The starting design is an antibody Fv set against an acyl carrier protein from Sandarakinorhabdus. All effects on binding described here come from predicted structures, not from experiments.

Target: MTLIDQIRDVFLTELGIPEEEFAPTLAYGAIPEWDSASHMVIVTALEERFGIMFESDELVELSTVARIEEALKAKGVEDGGAA

Starting design: VH: EVQLVQSGPELKKPGASVKVSCKASGYTDDMILINWVRQAPGQGLEWMGWIIQYGGYSTYADDFKGRFVFSLDTSVSTAYLQISSLKAEDTAVYYCERREEFSNWGQGTLVTVSS VL: DIQVTQSPSSLSASVGDRVTITCITSTDVYYSVNWYQQKPGKVPKLLISGASSLQPGVPSRFSGSGSGTDFTLTISSLQPEDVATYYCLQHYYFPLTFGQGTKVEIK

This is the structural model for those sequences.
């Protein structure tokens, strides 16, 4: 599974959104299901899934799915298919 | 109902700067995500980028990295587009657009750049 | 950047005709295509989101379909008030990209 596929799984599971609402361009607050409360649920789920921790000052940088993917890569998380 | 009200038309010379405003009125003060879209006279729509209130983060399309700057002032529910070093090819209507359930486009701001 | 090619660039049809406008993306954008209508001198208006979700207040003669790279906007019975330019937008990848537009006229 690619990293984006694993992020998709977290979003679909934790937000309960249909597949069509997920995209790398999906932004915090752009859909009602992704709000301040569910943002912290997403962050926690990503930390658990990938075995990493986000710093408090990083949380504001996680404003789109694409930014989340970049942040995970910066912490050494790799695509599962090739690693 | 959500309304986006943009500042009035601008006539500028090459090399000047302009700042277009986009005020959210008639709704609560949440400017979560504002797109900016350009339409040159007689041409199609062109996504310039967006700004997200969370973290104040902006994403620009490649052609708009540099002279174009987005900003938000949440205290007055207003988004801004600033264009520096204006060129004749910047002549266009500039729209703001809010992506939410009842969001609509602003009415557009014509910026004309001519000698 | 993802290229978005609309076809046709313009069309002329009679009142009551079925009109089909297509949008082809250079890569898979799943369902992340919107359709907009812009009447002469007016601001754009969202018609369809997520390839097929009709927006509130949009007449039911408008429909959208497709996924992946091939998307279609259909007007089942063209009306005089549908004279406009129609744009698709892919919003799956950055940068968001519009098609070049399709101008629809009544002959």
């Amino acid at each position: 599974m690619t990293l984006i596929d694993q992020i998709r799984d977290v979003f679909l599971t934790e937000l309960g959104i249909p597949e069509e609402e997920f995209a790398p361009t999906l932004a915090y607050g752009a859909i009602p299901e992704w709000d301040s409360a569910s943002h912290m649920v997403i962050v926690t789920a990503l930390e658990e899934r990938f075995g990493i921790m986000f710093e408090s000052d990083e949380l504001v940088e996680l404003s789109t799915v694409a930014r989340i993917e970049e942040a995970l890569k910066a912490k050494g998380v790799e695509d599962g298919g090739a690693a | 109902e959500v309304q986006l009200v943009q500042s009035g038309p601008e006539l500028k010379k090459p090399g000047a700067s302009v700042k277009v405003s986009c005020k959210a009125s008639g709704y609560t003060d949440d400017m979560i995500l504002i797109n900016w879209v350009r339409q040159a006279p007689g041409q199609g729509l062109e996504w310039m980028g967006w700004i997200i209130q969370y973290g104040g983060y902006s994403t620009y399309a490649d052609d708009f990295k540099g002279r174009f700057v987005f900003s938000l002032d949440t205290s007055v529910s207003t988004a801004y587009l600033q264009i520096s070093s204006l060129k004749a090819e910047d002549t266009a209507v500039y729209y703001c657009e809010r992506r939410e359930e009842f969001s609509n486009w602003g009415q557009g701001t014509l910026v004309t750049v001519s000698s | 950047d993802i290229q978005v090619t609309q076809s046709p660039s313009s069309l002329s049809a009679s009142v009551g005709d079925r009109v089909t406008i297509t949008c082809i993306t250079s890569t898979d954008v799943y369902y992340s295509v919107n359709w907009y209508q812009q009447k002469p001198g007016k601001v754009p208006k969202l018609l369809i989101s997520g390839a097929s979700s009709l927006q509130p207040g949009v007449p039911s003669r408008f429909s959208g379909s497709g996924s992946g790279t091939d998307f279609t906007l259909t007007i089942s019975s063209l009306q005089p008030e549908d004279v406009a330019t129609y744009y698709c937008l892919q919003h799956y990848y950055f940068p968001l990209t519009f098609g070049q537009g399709t101008k629809v006229e009544i002959k």

Residues are numbered sequentially along each chain, not by an antibody convention. The Fv straddles the target loop running from F22 to P32. CDR-L3 lies along target A23 to T25, and VL Y31 touches the helical target residue E20. In CDR-H2, VH W50 rests on target T25 and A27, VH Y54 sits between target Y28 and H39, and VH Y57 meets target R67.

## Step 1

VH G55→F adds a ring in CDR-H2, where the glycine only grazes target V60. Predicted affinity is essentially unchanged, and the starting design is kept. F55 lies against target Y28, V60, L62 and S63, but VH Y54 loses target H39 and VH I52 loses target S63. The gains and losses may cancel.

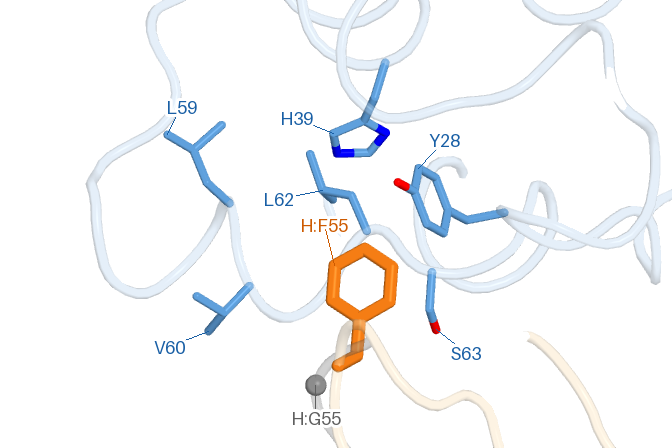
VH G55→F near target Y28, V60, L62 and S63, with the old side chain gray, the new one orange and the target blue. These views use one predicted model apiece and draw its polar contacts as dashes; a bond that most other predictions lack is treated as absent in the text.

## Step 2

VH I52→V shortens a side chain touching target S63. Alongside it, VL Y92→P replaces a residue that covers target A23 and P24 and forms a backbone hydrogen bond with target T25. Predicted affinity falls sharply, and no reliable complex emerges. Proline lacks both an aromatic face and a backbone NH, which could matter here, though the two swaps cannot be separated.

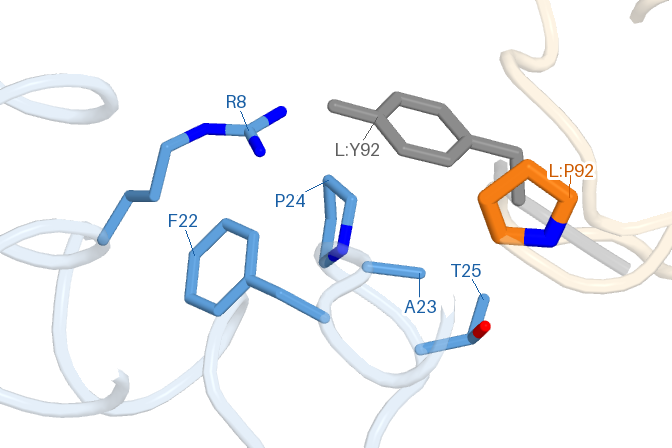
VL Y92→P, overlaid on the earlier pose, beside target A23, P24 and T25.

## Step 3

Three swaps come together: VH I52→Y at target S63, VL S32→W at the fringe of target E20, F22 and A23, and VL F94→Q against target T25 and A66. The predicted effect is strongly negative. With no dependable pose to inspect, crowding by the two new rings and loss of the phenylalanine's nonpolar surface both remain possible causes.

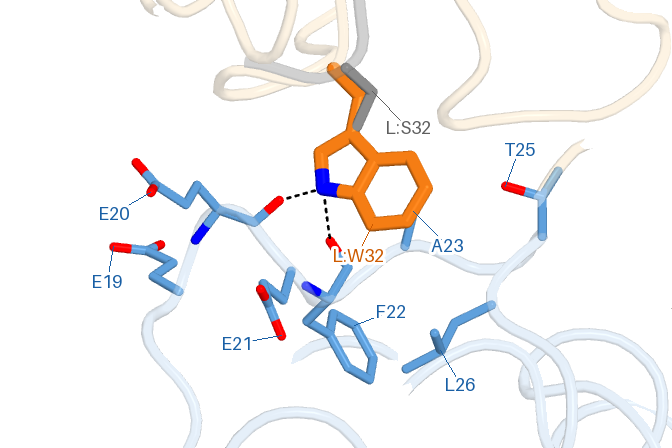
VL S32→W near target E20, F22 and A23.

## Step 4

VH Y54→R replaces a tyrosine that contacts target Y28, H39, L59, V60 and S63, with hydrogen bonds to H39 and the L59 backbone. Predicted affinity falls. Arginine retains Y28 and H39, including a hydrogen bond to the latter, but gives up the rest. A charged side chain probably suits this partly hydrophobic patch less well.

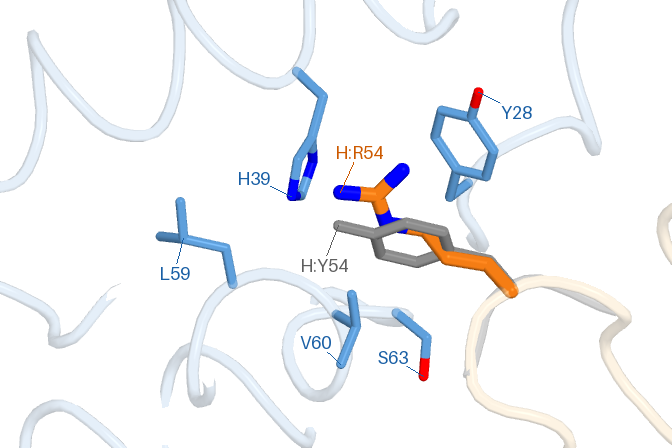
VH Y54→R among target Y28, H39, L59, V60 and S63.

## Step 5

VL Y92→K puts a flexible, charged side chain in place of the ring over target A23 and P24. This single swap has a large negative predicted effect and leaves the Fv without a credible placement. Lysine can still make backbone hydrogen bonds, so the likely problem is the side chain: aromatic rings pack well on proline and alanine.

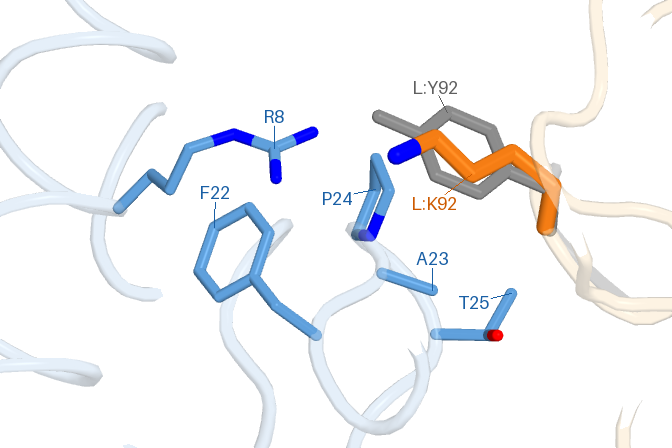
VL Y92→K, superimposed on the earlier pose, with target A23, P24 and T25.

## Step 6

In CDR-H1, VH I32→Y enlarges a residue touching target G29, and VH L33→V trims one that brushes target A27 and A30. Predicted affinity rises, making this the best design so far. Y32 reaches both Y28 and G29, while V33 settles against A30. The pair seems to follow this small-residue stretch of loop more closely, though neither swap can be credited alone.

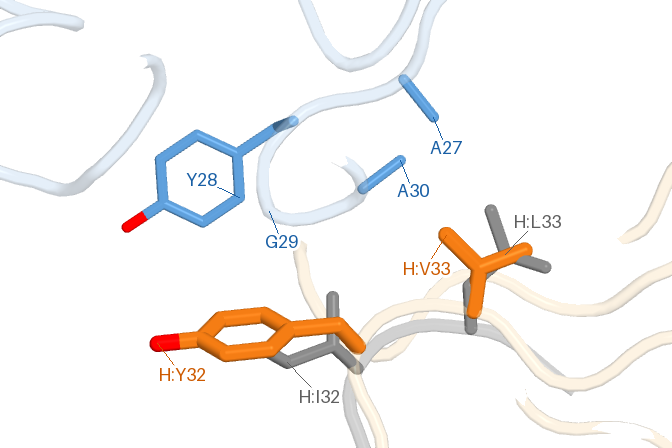
VH I32→Y and L33→V along target A27, Y28, G29 and A30.

## Step 7

VL Y92→H and VL Y93→R alter neighbors in CDR-L3. In the best design so far, Y92 covers target A23 and P24 and hydrogen-bonds to target R8, while Y93 only skims target T25. Predicted affinity falls steeply, with no trustworthy pose. Histidine may be too small and polar to replace Y92, but the added arginine could also be responsible.

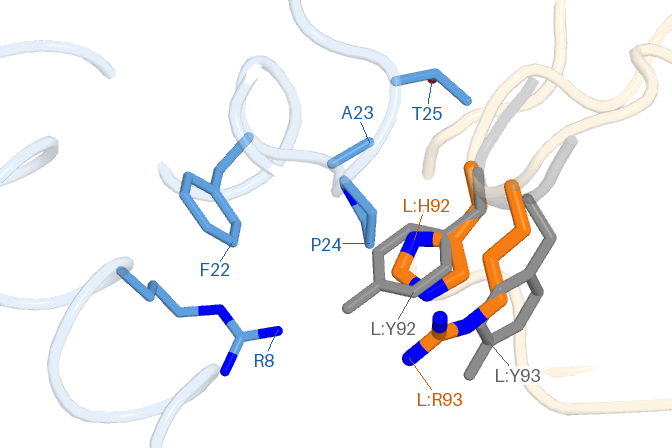
VL Y92→H and Y93→R, laid over the earlier pose, near target R8, A23, P24 and T25.

## Step 8

VH Y54→G removes the side chain spanning target Y28, H39, L59, V60 and S63, and VL Y30→E changes a residue in marginal contact with target R8. The predicted effect is severely negative, and the complex cannot be modelled with confidence. Emptying the site at VH 54 is the likelier cause, although the VL swap may contribute.

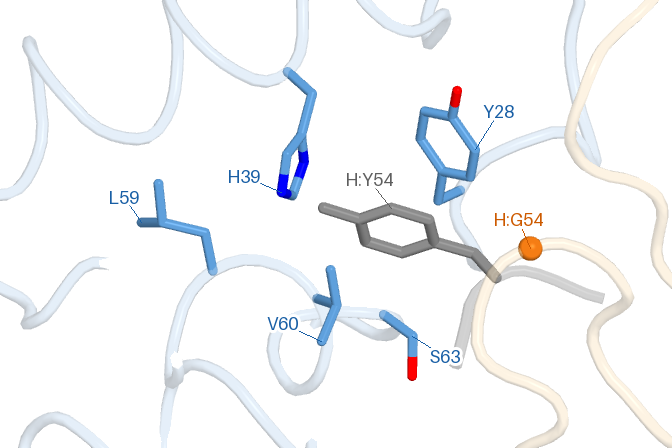
VH Y54→G facing target Y28, H39, L59, V60 and S63.

## Step 9

VH Y54→H offers the same patch a smaller ring, while VL Y31→R replaces the tyrosine against target E20. Here predicted affinity falls a long way. H54 keeps target Y28, V60 and S63 but loses H39 and L59, and VH I52 leaves target A27. R31 forms a salt bridge with target E19, but exposed ion pairs often add little, and this one may not offset the lost packing.

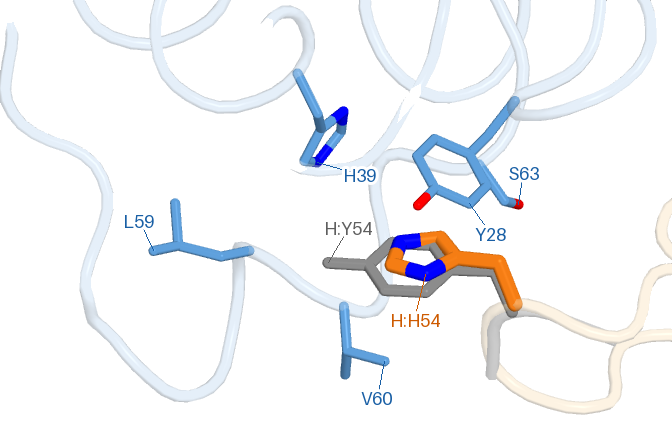
VH Y54→H with target Y28, H39, L59, V60 and S63.

## Step 10

VH E100→R reverses a charge in CDR-H3, where the glutamate has only glancing contact with target G29 and A30. Predicted affinity rises markedly, and the variant becomes the best design so far. R100 hydrogen-bonds to the G29 backbone and lies along target I31 and P32, although VH Y54 lets go of target S63. Arginine can donate to a backbone carbonyl, as glutamate ordinarily cannot, and its charge probably suits this acidic protein.

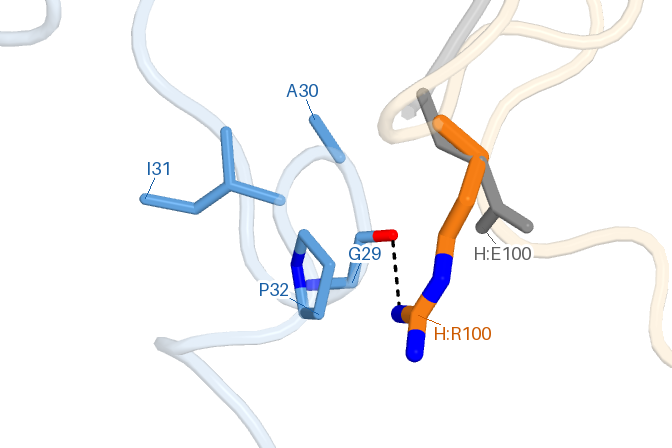
VH E100→R beside target G29, A30, I31 and P32.

## Step 11

This step combines VH Y57→P at target R67, VL Y31→D at target E19 and E20, and VL G50→V at the edge of target E20. The predicted effect is negative. P57 touches target E61 and makes a backbone hydrogen bond to R67, which VH T59 also engages, while D31 keeps only E20 and V50 stays peripheral. VH Y54 loses target H39 and V60, which may outweigh the new contacts.

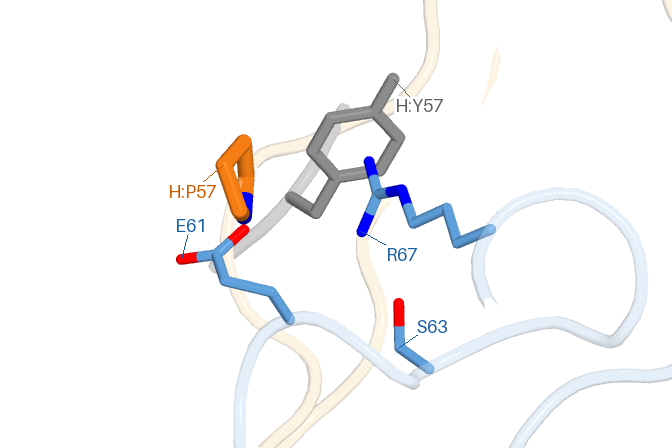
VH Y57→P near target E61, S63 and R67.

## Step 12

VL Y31→K changes the contact with target E19 and E20, VL S32→A a faint one with target F22 and A23, and VL F94→L the packing on target T25. Together they make predicted affinity fall substantially. K31 still touches E20 and L94 still touches T25, but A32 has no stable partner. VH V33 and W50 lose target A30 and A27, respectively, suggesting a looser hold on the loop that cannot be traced to one swap.

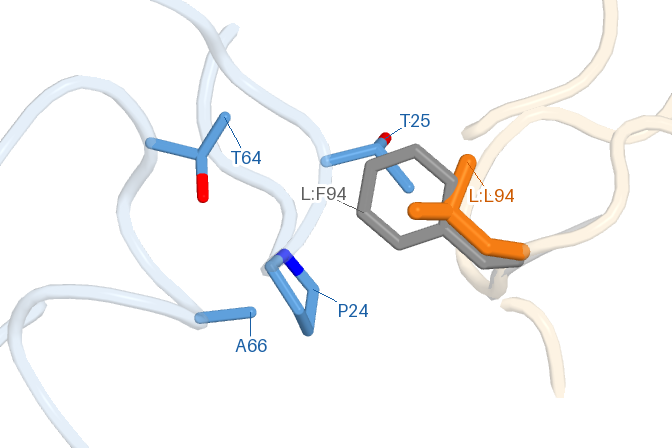
VL F94→L near target P24, T25 and A66.

## Step 13

VH Y32→K replaces the ring at target G29, and VL F94→Y adds a hydroxyl to the ring at target T25. The predicted effect is heavily negative, with no convincing bound arrangement. Either lost packing in CDR-H1 or a poorly accommodated hydroxyl could be the cause, and there are no contacts to decide between them.

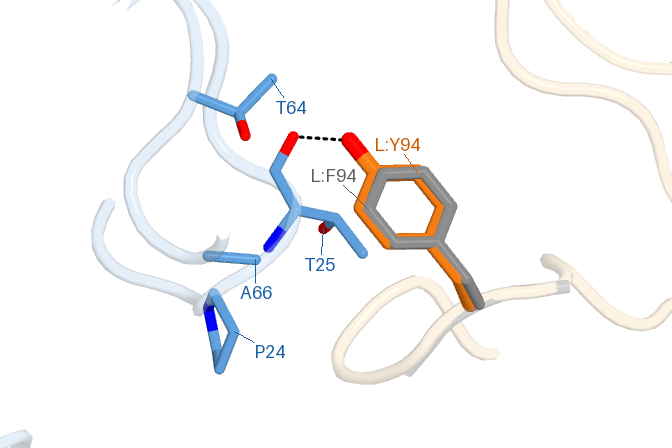
VL F94→Y with target P24, T25 and A66.

## Step 14

VH M31→D changes a residue with no consistent target contact, VH R99→V one that just reaches target A30, and VL H91→K one whose backbone hydrogen-bonds to target T25. Predicted affinity rises, and all three carry forward in the best design so far. D31 touches and hydrogen-bonds to target Y28, V99 remains marginal, and K91 preserves the backbone bond. VH R100 gains a hydrogen bond to the target I31 backbone, while VH Y32 loses target G29. Better seating of R100 is one possible explanation.

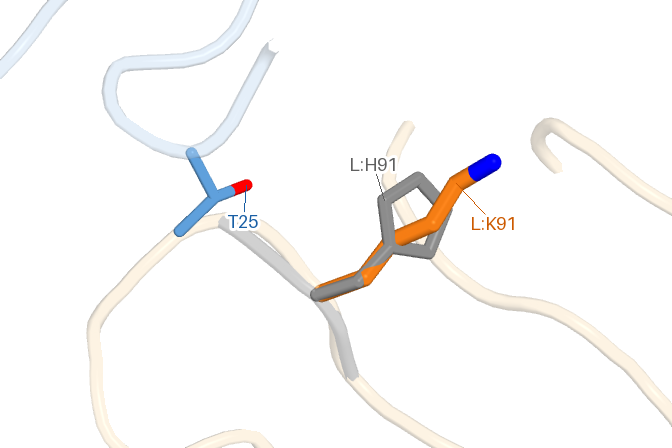
VL H91→K beside target T25.

## Step 15

VH Y54→M replaces the ring on target Y28, H39 and V60. It comes with VL Y31→E at target E20 and VL Y92→W at target A23 and P24. The predicted effect is about neutral, so the swaps are not adopted. M54 holds all three partners and adds target S63, E31 keeps E20, and W92 extends to target F22. Methionine and tryptophan plausibly preserve the nonpolar packing, although opposing effects could be hidden in the combination.

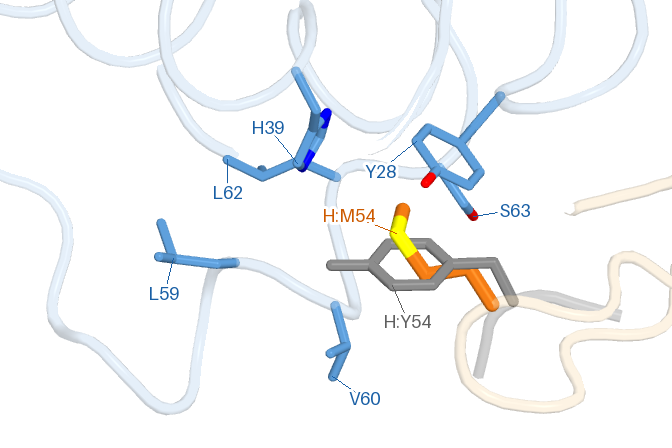
VH Y54→M among target Y28, H39, V60 and S63.

## Step 16

VH D31→L removes the carboxylate that hydrogen-bonds to target Y28. Predicted affinity holds roughly steady, and D31 stays. L31 makes no lasting contact and VH R100 loses its bond to the target I31 backbone, while VH Y32 regains target G29. Neither hydrogen bond appears essential, so the contacts leave the gain in step 14 largely unexplained.

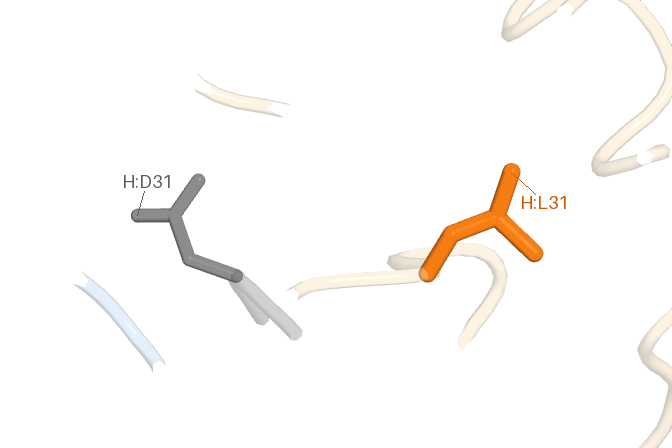
VH D31→L, with the old binder placed on the new pose and no target residue near enough to draw.

## Step 17

VH Y54→Q sets a polar amide where the tyrosine meets target Y28, H39 and V60. Predicted affinity falls sharply. Q54 retains only Y28. Glutamine is close to methionine in length, so comparison with step 15 suggests that this site needs nonpolar surface as well as reach.

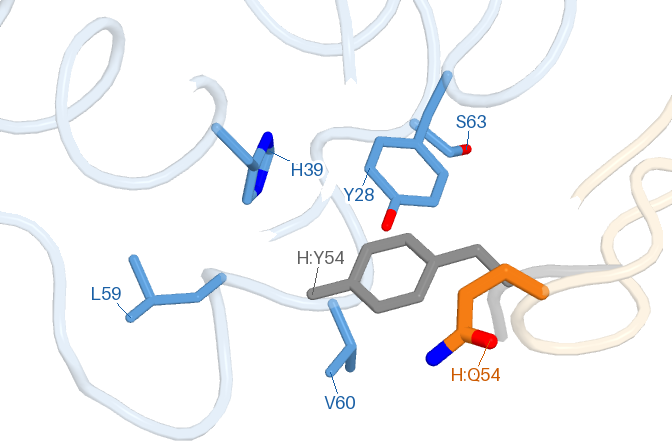
VH Y54→Q facing target Y28, H39 and V60.

## The resulting design

The best design overall comes from step 14 and carries VH M31→D, I32→Y, L33→V, R99→V and E100→R, together with VL H91→K. Its predicted affinity is far above that of the start, and its interface is modelled with confidence.

Final design: VH: EVQLVQSGPELKKPGASVKVSCKASGYTDDDYVINWVRQAPGQGLEWMGWIIQYGGYSTYADDFKGRFVFSLDTSVSTAYLQISSLKAEDTAVYYCERVREFSNWGQGTLVTVSS VL: DIQVTQSPSSLSASVGDRVTITCITSTDVYYSVNWYQQKPGKVPKLLISGASSLQPGVPSRFSGSGSGTDFTLTISSLQPEDVATYYCLQKYYFPLTFGQGTKVEIK

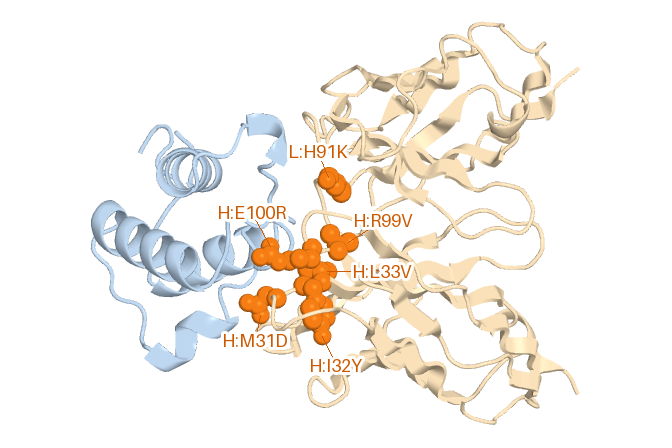
The whole final complex, with the target pale blue, the binder pale orange and side chains that differ from the start as orange spheres.

The predictions favor a binder that grips the target loop from A23 to P32 along its length. At one end, they favor a large aromatic at VL 92 over target A23 and P24, either tyrosine or possibly tryptophan. At the other, arginine at VH 100 reaches the target backbone and P32, giving the clearest gain from a single swap. Between them, VH W50, VL F94, VL L96 and the backbone of VL 91 surround target T25, and the VH Y32 and V33 pair is preferred near target Y28 to A30. The patch of target Y28, H39 and V60 calls for a long, largely nonpolar side chain at VH 54, such as tyrosine or perhaps methionine.

The models argue against arginine or glutamine at VH 54 and lysine at VL 92. Glycine or histidine at VH 54, proline or histidine at VL 92, and replacements of VH I52 or VL F94 also fare poorly, though only in combinations. No variant with a positive charge at VL 31 shows a predicted benefit despite the nearby target glutamates, and extra contacts at VH 55 or VH 31 do not by themselves raise predicted affinity.